Q: The target is a biotin--[acetyl-CoA-carboxylase] ligase from unclassified Elusimicrobiota: MLKIIRLSKVDSTQNFAKKIADKANDNTVVISDIQTRGRGRFERTWSSQKGGLYFSIILKPRIKLNEIFILTYQMALAVLDSLSKYSEIKLKWPNDVIIKDKKQQKYRKICGILTESSIRRNKLNWVIIGVGIDINNTLPKSLRNIAISLKEIIKKDTSLELVFAKVIKNFNNYYNNYTYNKTIRKYKTNLAIPNENITFIYNNNKYIGKISKVRNDGGLELILPNQITKIFYSGNIILP

The starting design is a 79-residue minibinder: MEFLEFIKKADIIEGRAFIPSKGNKILVLLVENNPEKPEYPFAVKYGYLGDSIINFKDEKEAEKVLEKLKKKYEKEAYE

Predicted structure:
Amino acid sequence: MLKIIRLSKVDSTQNFAKKIADKANDNTVVISDIQTRGRGRFERTWSSQKGGLYFSIILKPRIKLNEIFILTYQMALAVLDSLSKYSEIKLKWPNDVIIKDKKQQKYRKICGILTESSIRRNKLNWVIIGVGIDINNTLPKSLRNIAISLKEIIKKDTSLELVFAKVIKNFNNYYNNYTYNKTIRKYKTNLAIPNENITFIYNNNKYIGKISKVRNDGGLELILPNQITKIFYSGNIILP
Amino acid sequence: MEFLEFIKKADIIEGRAFIPSKGNKILVLLVENNPEKPEYPFAVKYGYLGDSIINFKDEKEAEKVLEKLKKKYEKEAYE
């Protein structure tokens, strides 16, 4: 049964969700108007202001431990489905949702997703997926080259409640009805995979190469200029 | 021993998995029934895809290292 806990302000919905996760039921959502210490790619420079959609969902699924990342992909697909009518939208490996700014003809990040889980006595204890979507909020100047809000694309406010309801509905459809393999196939279909070289950043090292594929285990396969294939499980893709 | 084979043979007491915004899973797992070194019944299996291990004879010492590594990787996963 879906339960929604609504806050006006919190350090992060992820931290709040962790405090209650042991006692919470499956499908408990923590949503807040403002996060003072939001989590994601740019946490130190990114303040989650009013107008954005910030929530964490507590899940208690019966899945194998090596399948947890599938839940993150299902949330990314749910966000993609929920926003697809507004512009061209794709996924950027591994967990970013990117949307086309038609004026600049470039994709920028509109949503970040992170996942944490607890394991106890060989069993998954809980999973918490944290989601931040830039809807009506104003982005800091330092982030405007890499991120965008929906308001900046469509030039008007959108109901946070309607977007939230659509995202949760779409996520629960994936969560309840999609297998591991079906999720991976749909995730791959929606990936941004350019035909040209990309820049890839991992552990302060820069790689230039072509994306070959994302593997069924979630790894990114990159072909380097000397035709050597390298597989990564973490890093940052910079699209051309 | 490969990670999946290790986890099949060992018993997980407690752990955390993190999937940060920039990548795949970070694991920190306290296990017993260590299949690689029976004289060290406890271990902490940790890192990216569980690539690292510390072996222990004493569960309490393993628990201390588990908590330290959980905090380390929680911070790393969120930053």
């Amino acid at each position: 049964m879906l339960k929604i806990i609504r806050l006006s302000k919190v350090d992060s919905t992820q931290n709040f969700a962790k405090k209650i996760a042991d006692k919470a039921n499956d499908n408990t959502v923590v949503i807040s108007d403002i996060q003072t210490r939001g989590r994601g790619r740019f946490e130190r420079t990114w303040s989650s202001q009013k107008g954005g959609l910030y929530f964490s969902i507590i899940l208690k699924p019966r899945i194998k431990l090596n399948e947890i990342f599938i839940l993150t992909y299902q949330m990314a697909l749910a966000v993609l489905d929920s926003l697809s009518k507004y512009s061209e939208i794709k996924l950027k490996w591994p967990n970013d949702v990117i949307i086309k700014d038609k004026k600049q003809q470039k994709y920028r990040k509109i949503c970040g997703i992170l996942t944490e889980s607890s394991i106890r006595r060989n069993k998954l204890n809980w999973v918490i997926i944290g989601v931040g979507i830039d809807i009506n909020n104003t982005l800091p100047k330092s982030l405007r080259n890499i991120a965008i809000s929906l308001k900046e694309i469509i030039k008007k406010d959108t109901s946070l409640e309607l977007v939230f309801a659509k995202v949760i509905k779409n996520f629960n459809n994936y969560y309840n009805n999609y297998t591991y393999n079906k999720t991976i196939r749909k995730y791959k279909t929606n990936l941004a995979i350019p035909n040209e070289n990309i820049t890839f950043i991992y552990n302060n090292n820069k790689y230039i190469g072509k994306i070959s594929k994302v593997r069924n285990d979630g790894g990114l396969e990159l072909i380097l200029p000397n035709q050597i294939t390298k597989i990564f499980y973490s890093g940052n893709i910079i699209l051309p | 021993m490969e990670f999946l084979e290790f986890i099949k043979k060992a018993d997980i007491i407690e752990g955390r998995a993190f999937i940060p915004s920039k990548g795949n899973k970070i694991l920190v797992l306290l296990v017993e029934n260590n299949p690689e070194k029976p004289e060290y019944p406890f271990a902490v299996k940790y890192g990216y895809l569980g690539d690292s291990i510390i072996n222990f004879k004493d569960e309490k010492e393993a628990e201390k290292v588990l908590e330290k590594l959980k905090k380390k990787y929680e911070k790393e996963a969120y930053e």

Where does it sit?

A: All structures and binding outcomes here are computed, not measured. The binder's first strand pairs backbone to backbone with the target's Thr115 to Asn122 stretch. The following loop reaches target Asn95, Tyr233 and Gly235, while the binder's second helix meets target Lys18, Arg39 and Leu114. Each step mutates the best binder so far, the template, and is compared with it.

Q: Would p.Arg16His with p.Tyr78His give me a better binder?

A: No, a worse one is predicted. On the first strand, His16 loses arginine's salt bridge to target Glu116 and its packing against Trp126. In the second helix, His78 still hydrogen-bonds to target Glu116 but trades contact with Arg39 for Gln14. The lost charge pair may matter, though neither mutation is isolated.

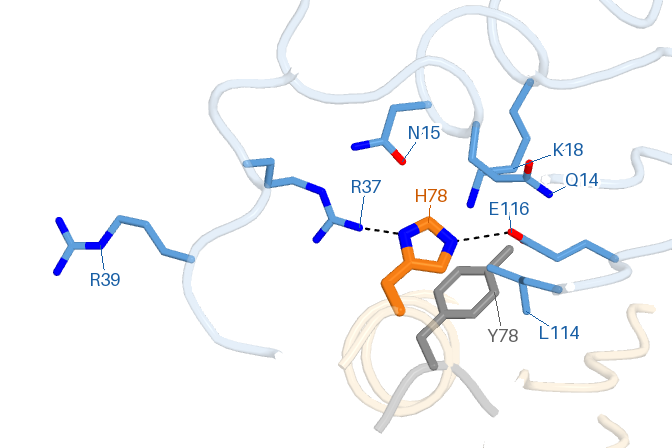
Binder p.Tyr78His, old side chain gray and new orange, with target residues including Gln14, Arg39, Leu114 and Glu116 in blue. Only one of the repeated predictions is pictured each time, with dashes for its possible hydrogen bonds; the text goes by what most predictions agree on, which may be fewer bonds.

Q: After p.Ile12Glu, does binding go down?

A: Yes, predicted binding falls sharply. Binder Ile12 rests against target Ile119 and Asn122, whereas the variant cannot be placed reliably. A charge probably suits this partly hydrophobic spot poorly.

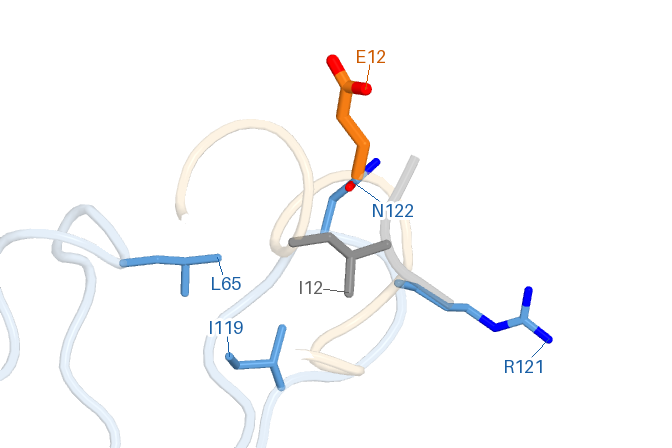
Binder p.Ile12Glu, overlaid on the template's pose, with target Leu65, Ile119 and Asn122.

Q: Is combining p.Ile13Phe, p.Arg16Lys and p.Pro20Lys beneficial, detrimental or neutral?

A: Strongly detrimental, by prediction. The template's Ile13 and Pro20 use their backbones to bond with target Arg121 and Asn95, and its Arg16 pairs with target Glu116. No dependable complex emerges, and no single mutation can be blamed.

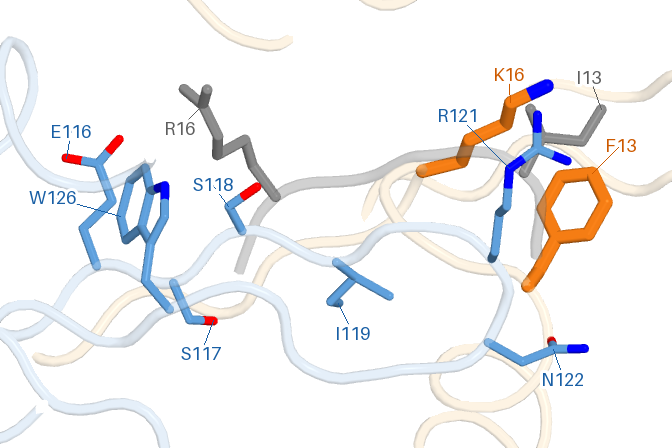
Binder p.Arg16Lys and p.Ile13Phe, overlaid on the template's pose, with target Glu116, Arg121 and Trp126.

Q: Would p.Ala10Ser, p.Gly15Ala and p.Asn24Gly together improve the binder?

A: No, it is predicted to be worse. Binder Ser10 makes no lasting contact, and Ala15 gains packing against target Ile119 while binder Ile12 loses it. In the loop, Gly24 keeps the backbone bond to target Tyr233 but gives up asparagine's packing and side-chain hydrogen bond, which may contribute.

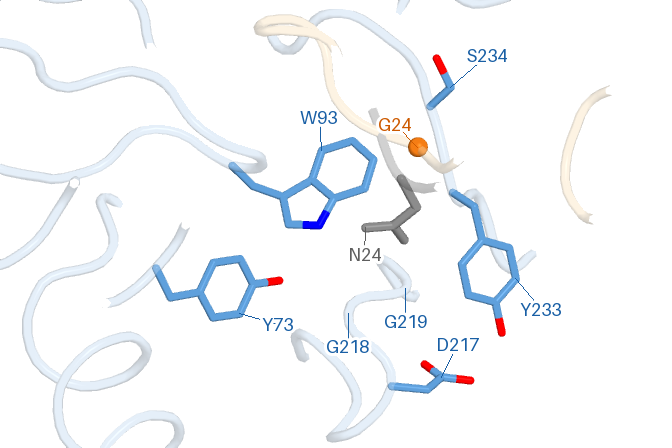
Binder p.Asn24Gly with target Asp217, Tyr233 and Ser234.

Q: Does binding drop after p.Phe18Asn plus p.Glu74Gln?

A: Yes, steeply in the model. Binder position 18 stops packing against target Glu116, and helix position 74 loses its salt bridge to target Lys18. The binder shifts, also losing its Arg16 salt bridge and Pro20 hydrogen bond. The ring, the charge or both may hold it in place.

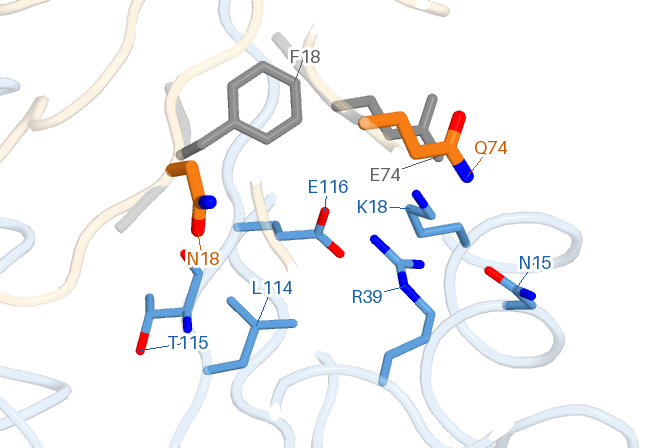
Binder p.Glu74Gln and p.Phe18Asn with target Lys18, Arg39 and Glu116.

Q: Which label fits p.Ile13Asn: beneficial, detrimental or neutral?

A: Detrimental, by a large predicted margin, with no trustworthy placement. Binder Ile13 contacts target Arg121 only through its backbone, so the contacts don't explain this.

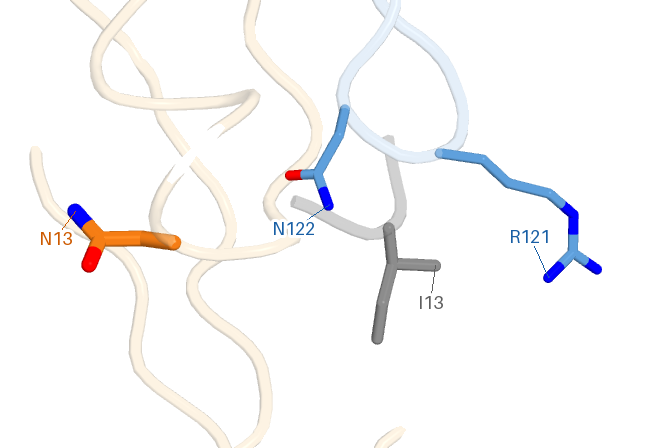
Binder p.Ile13Asn, overlaid on the template's pose, with target Arg121 and Asn122.

Q: Would ordering p.Ile12Leu get me a better binder?

A: No, a far worse one is expected. Leucine keeps isoleucine's contacts with target Ile119, Arg121 and Asn122. Binder Asp11 loses a hydrogen bond to target Asn122, while binder Asn24 gains one to target Ser234. That hardly explains the drop; perhaps isoleucine's beta-branching supports the strand better.

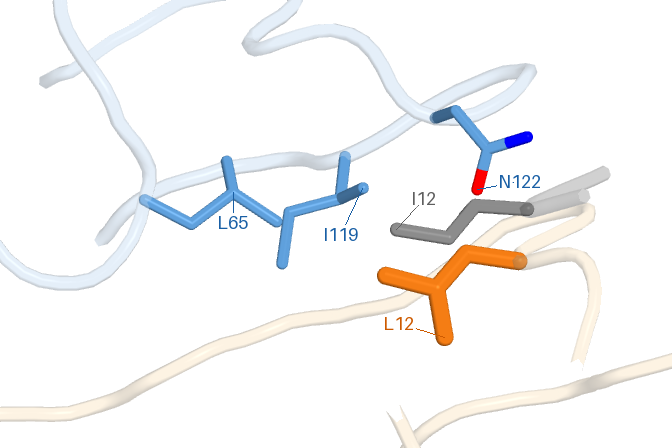
Binder p.Ile12Leu with target Leu65, Ile119 and Asn122.

Q: With p.Asp11Asn, p.Ser21Phe and p.Lys25Arg, does binding go down?

A: No, predicted binding goes up instead, and all three enter the template. In the binder's loop, Ser21 only grazed the target, but Phe21 packs against target Gly40, Arg41, Gly112, Ile113 and Leu114. Binder Asn11 keeps the hydrogen bond to target Asn122, and binder Arg25 just brushes target Phe69. Filling space with the ring is the likeliest cause, though it is never tested alone.

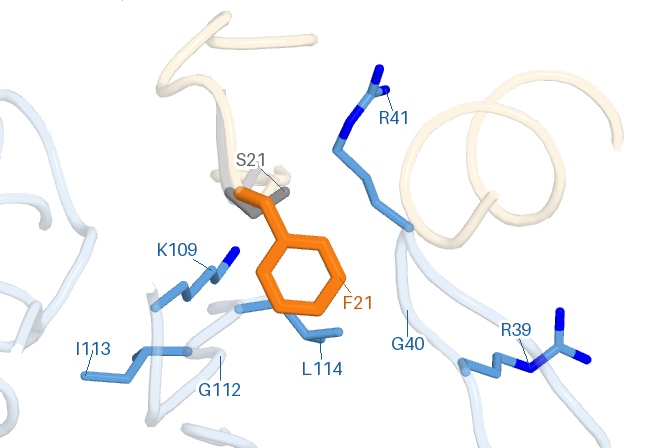
Binder p.Ser21Phe with target Gly40, Arg41, Gly112, Ile113 and Leu114.

Q: Choose one label for p.Pro20Ala: beneficial, detrimental or neutral.

A: Severely detrimental in the prediction. Binder Pro20 has a backbone bond to target Asn95, but the alanine variant finds no convincing pose. Proline's rigidity may shape the loop as it leaves the strand.

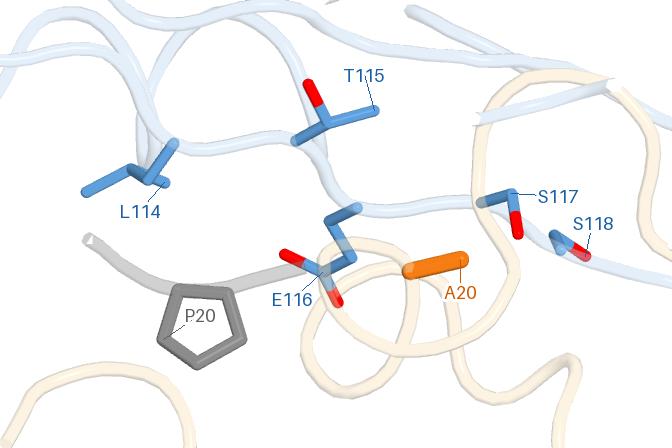
Binder p.Pro20Ala, overlaid on the template's pose, with target Leu114 through Ser118.

Q: Would p.Ile13Tyr make a better binder?

A: No, a much worse one is predicted, without a reliable pose. The template's backbone bond to target Arg121 needs no particular side chain, so isoleucine may instead serve the binder's own structure.

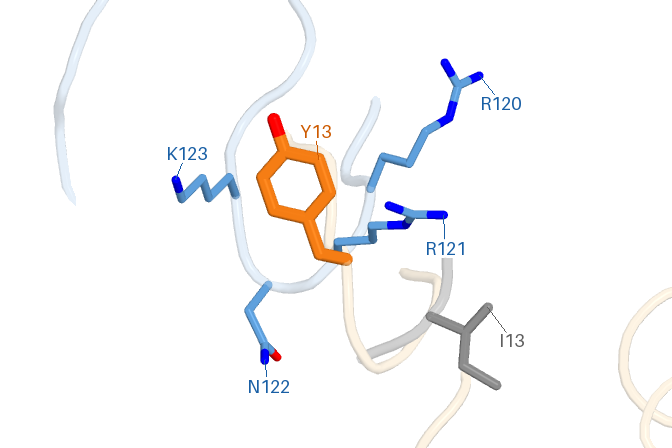
Binder p.Ile13Tyr, overlaid on the template's pose, with target Arg120 through Lys123.

Q: Does binding weaken after p.Ile13Ser, p.Leu49Phe and p.Glu79Asp?

A: Yes, modelled binding goes down. Binder Ser13 keeps the backbone bond to target Arg121, and loop residue Phe49 gains packing against target Tyr233. At the binder's end, the shorter Asp79 loses glutamate's salt bridge to target Arg44. Their separate effects are unknown.

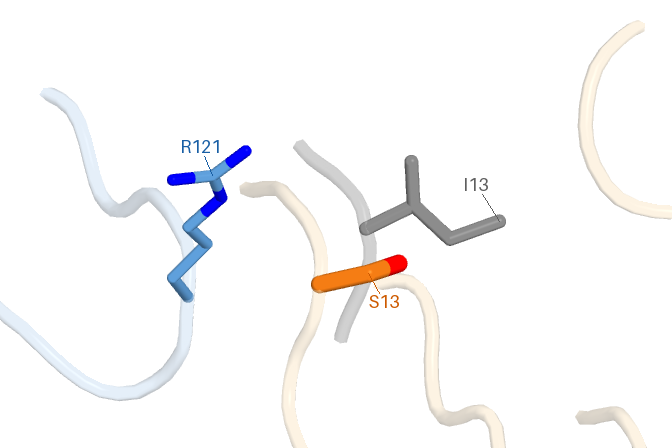
Binder p.Ile13Ser with target Arg121.

Q: Is p.Ile19Tyr beneficial, detrimental or neutral?

A: Highly detrimental, as computed. Either side chain at this strand position lies against target Ile68, Phe69 and Thr115, so the contacts explain little. Tyrosine may be too bulky or polar for this largely hydrophobic patch.

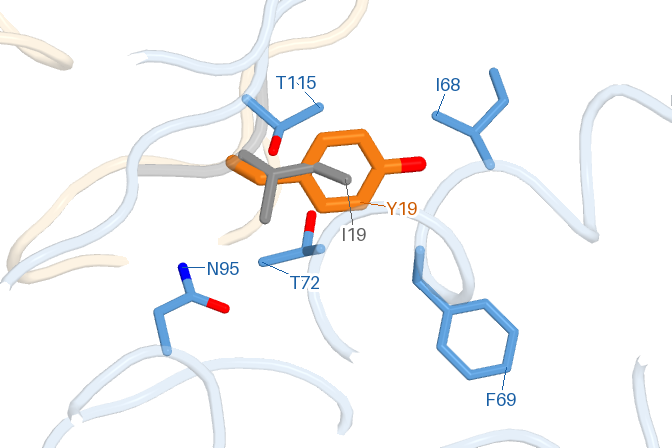
Binder p.Ile19Tyr with target Ile68, Phe69, Thr72 and Thr115.

Q: Would p.Phe18Trp with p.Glu76Ile give me a better binder than I have now?

A: Yes, a better one is predicted, and both join the template. Binder Trp18 keeps the packing against target Glu116 and adds a hydrogen bond, which phenylalanine's ring cannot donate. Binder Gly23 also gains a backbone bond to target Gly235. Helix position 76 has no persistent target contact before or after, so tryptophan seems the likelier contributor, without proof.

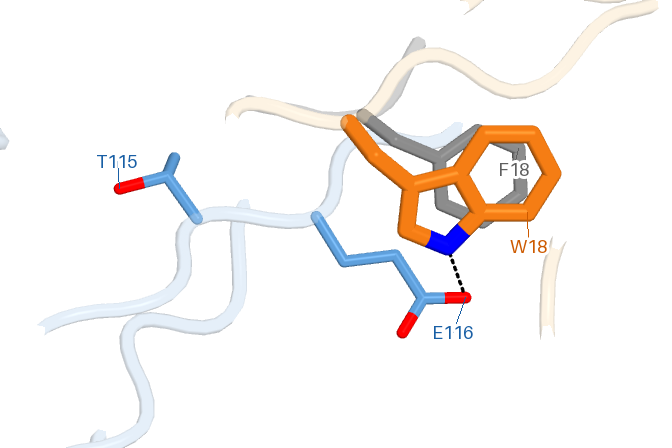
Binder p.Phe18Trp with target Thr115 and Glu116.

Q: On this template, does p.Pro20Ala lower binding?

A: Yes, predicted binding again plunges. Where proline's backbone bonded to target Asn95, alanine leaves no credible complex, consistent with a loop that needs stiffness.

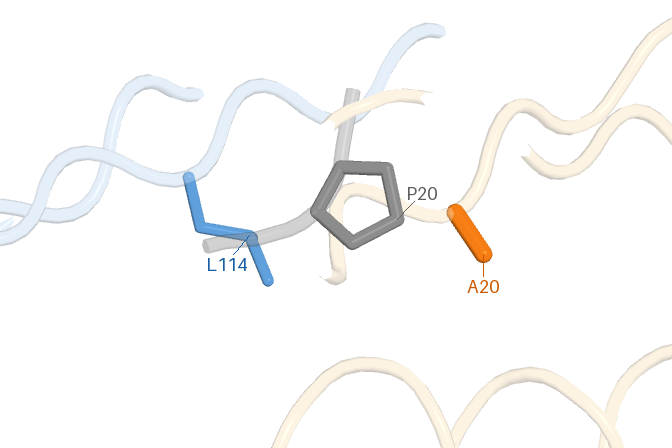
Binder p.Pro20Ala, overlaid on the template's pose, with target Leu114.

Q: How would you label p.Arg16Met with p.Ala77Ile: beneficial, detrimental or neutral?

A: Detrimental in the model. Binder Met16 still lies against target Ser118 and Trp126 but cannot form the salt bridge to Glu116. Helix position 77 only skims target Leu114 either way. Packing alone seems not to replace arginine's charge, although the second mutation clouds that inference.

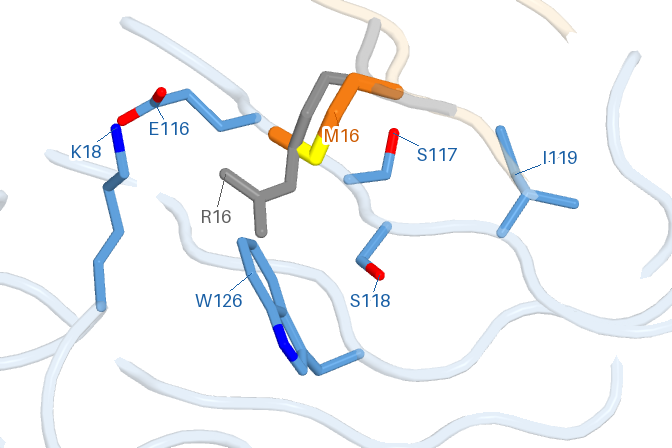
Binder p.Arg16Met with target Glu116, Ser118 and Trp126.

Q: Would p.Phe42Tyr improve the binder?

A: No, an equivalent binder is predicted, and the template stays unchanged. Neither ring at this third-strand position makes sustained contact with the target.

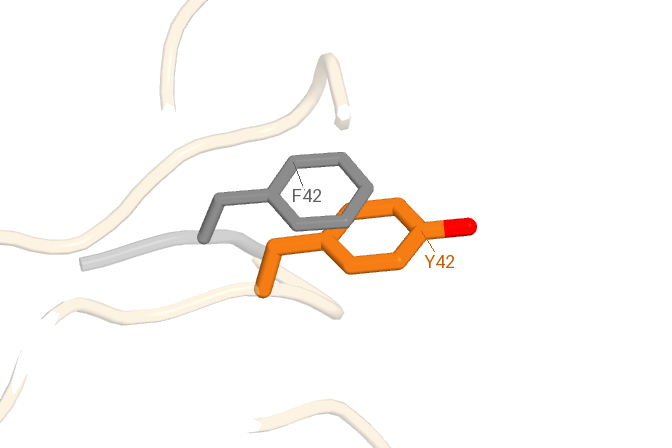
Binder p.Phe42Tyr, with no target residue near enough to draw.

Q: After p.Leu27Tyr, does binding go down?

A: No, it is predicted to rise, and the mutation is kept. On the binder's second strand, Leu27 had no stable target contact. Tyr27 packs against target Leu65 and hydrogen-bonds to its backbone, probably thanks to its longer reach and hydroxyl. Binder Leu4 and Ile19 gain packing too, although binder Ala17 and Gly23 lose some hydrogen bonds.

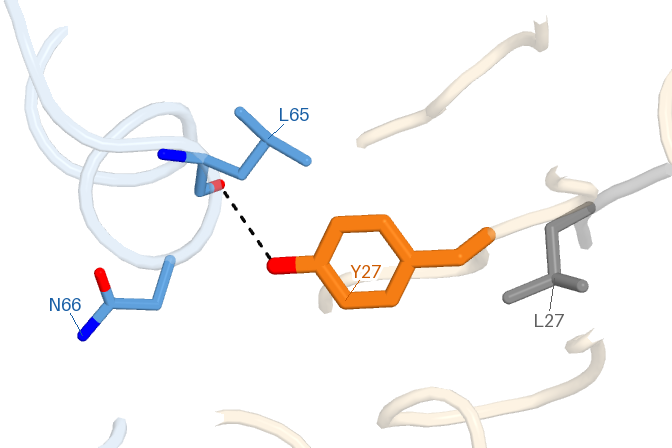
Binder p.Leu27Tyr with target Leu65 and Asn66.

Q: Which design is best overall?

A: The one carrying p.Asp11Asn, p.Phe18Trp, p.Ser21Phe, p.Lys25Arg, p.Leu27Tyr and p.Glu76Ile. Its interface is confidently modelled, and it is predicted to bind far better than the start. Its sequence is: MEFLEFIKKANIIEGRAWIPFKGNRIYVLLVENNPEKPEYPFAVKYGYLGDSIINFKDEKEAEKVLEKLKKKYEKIAYE

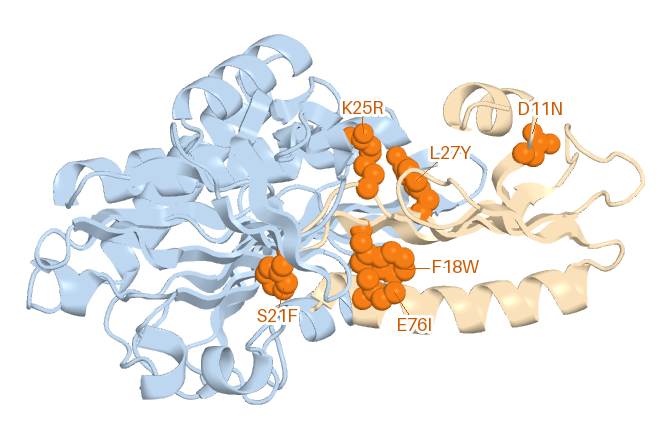
The whole final complex, target pale blue and binder pale orange, with side chains that differ from the start as orange spheres.

Q: What does this target want from a binder?

A: The predictions favor a strand paired along target Thr115 to Asn122, with isoleucine at binder positions 12, 13 and 19, followed by a rigid Pro20. Around target Glu116 they favor a charge partner and aromatic hydrogen-bond donors: binder Arg16, Trp18 and Tyr78. Binder Glu74 supplies an acid for target Lys18 and Arg39. Aromatics widen the interface, with binder Phe21 against target Gly40 and Gly112 to Leu114, and binder Tyr27 reaching target Leu65. Among the gains, only Tyr27 is isolated.

They disfavor replacing those isoleucines, even with leucine at 12, or swapping Pro20 for alanine. With less certainty, because the mutations come in groups, they also argue against removing the binder's charges at 16 and 74, its ring at 18 or its side chain at 24.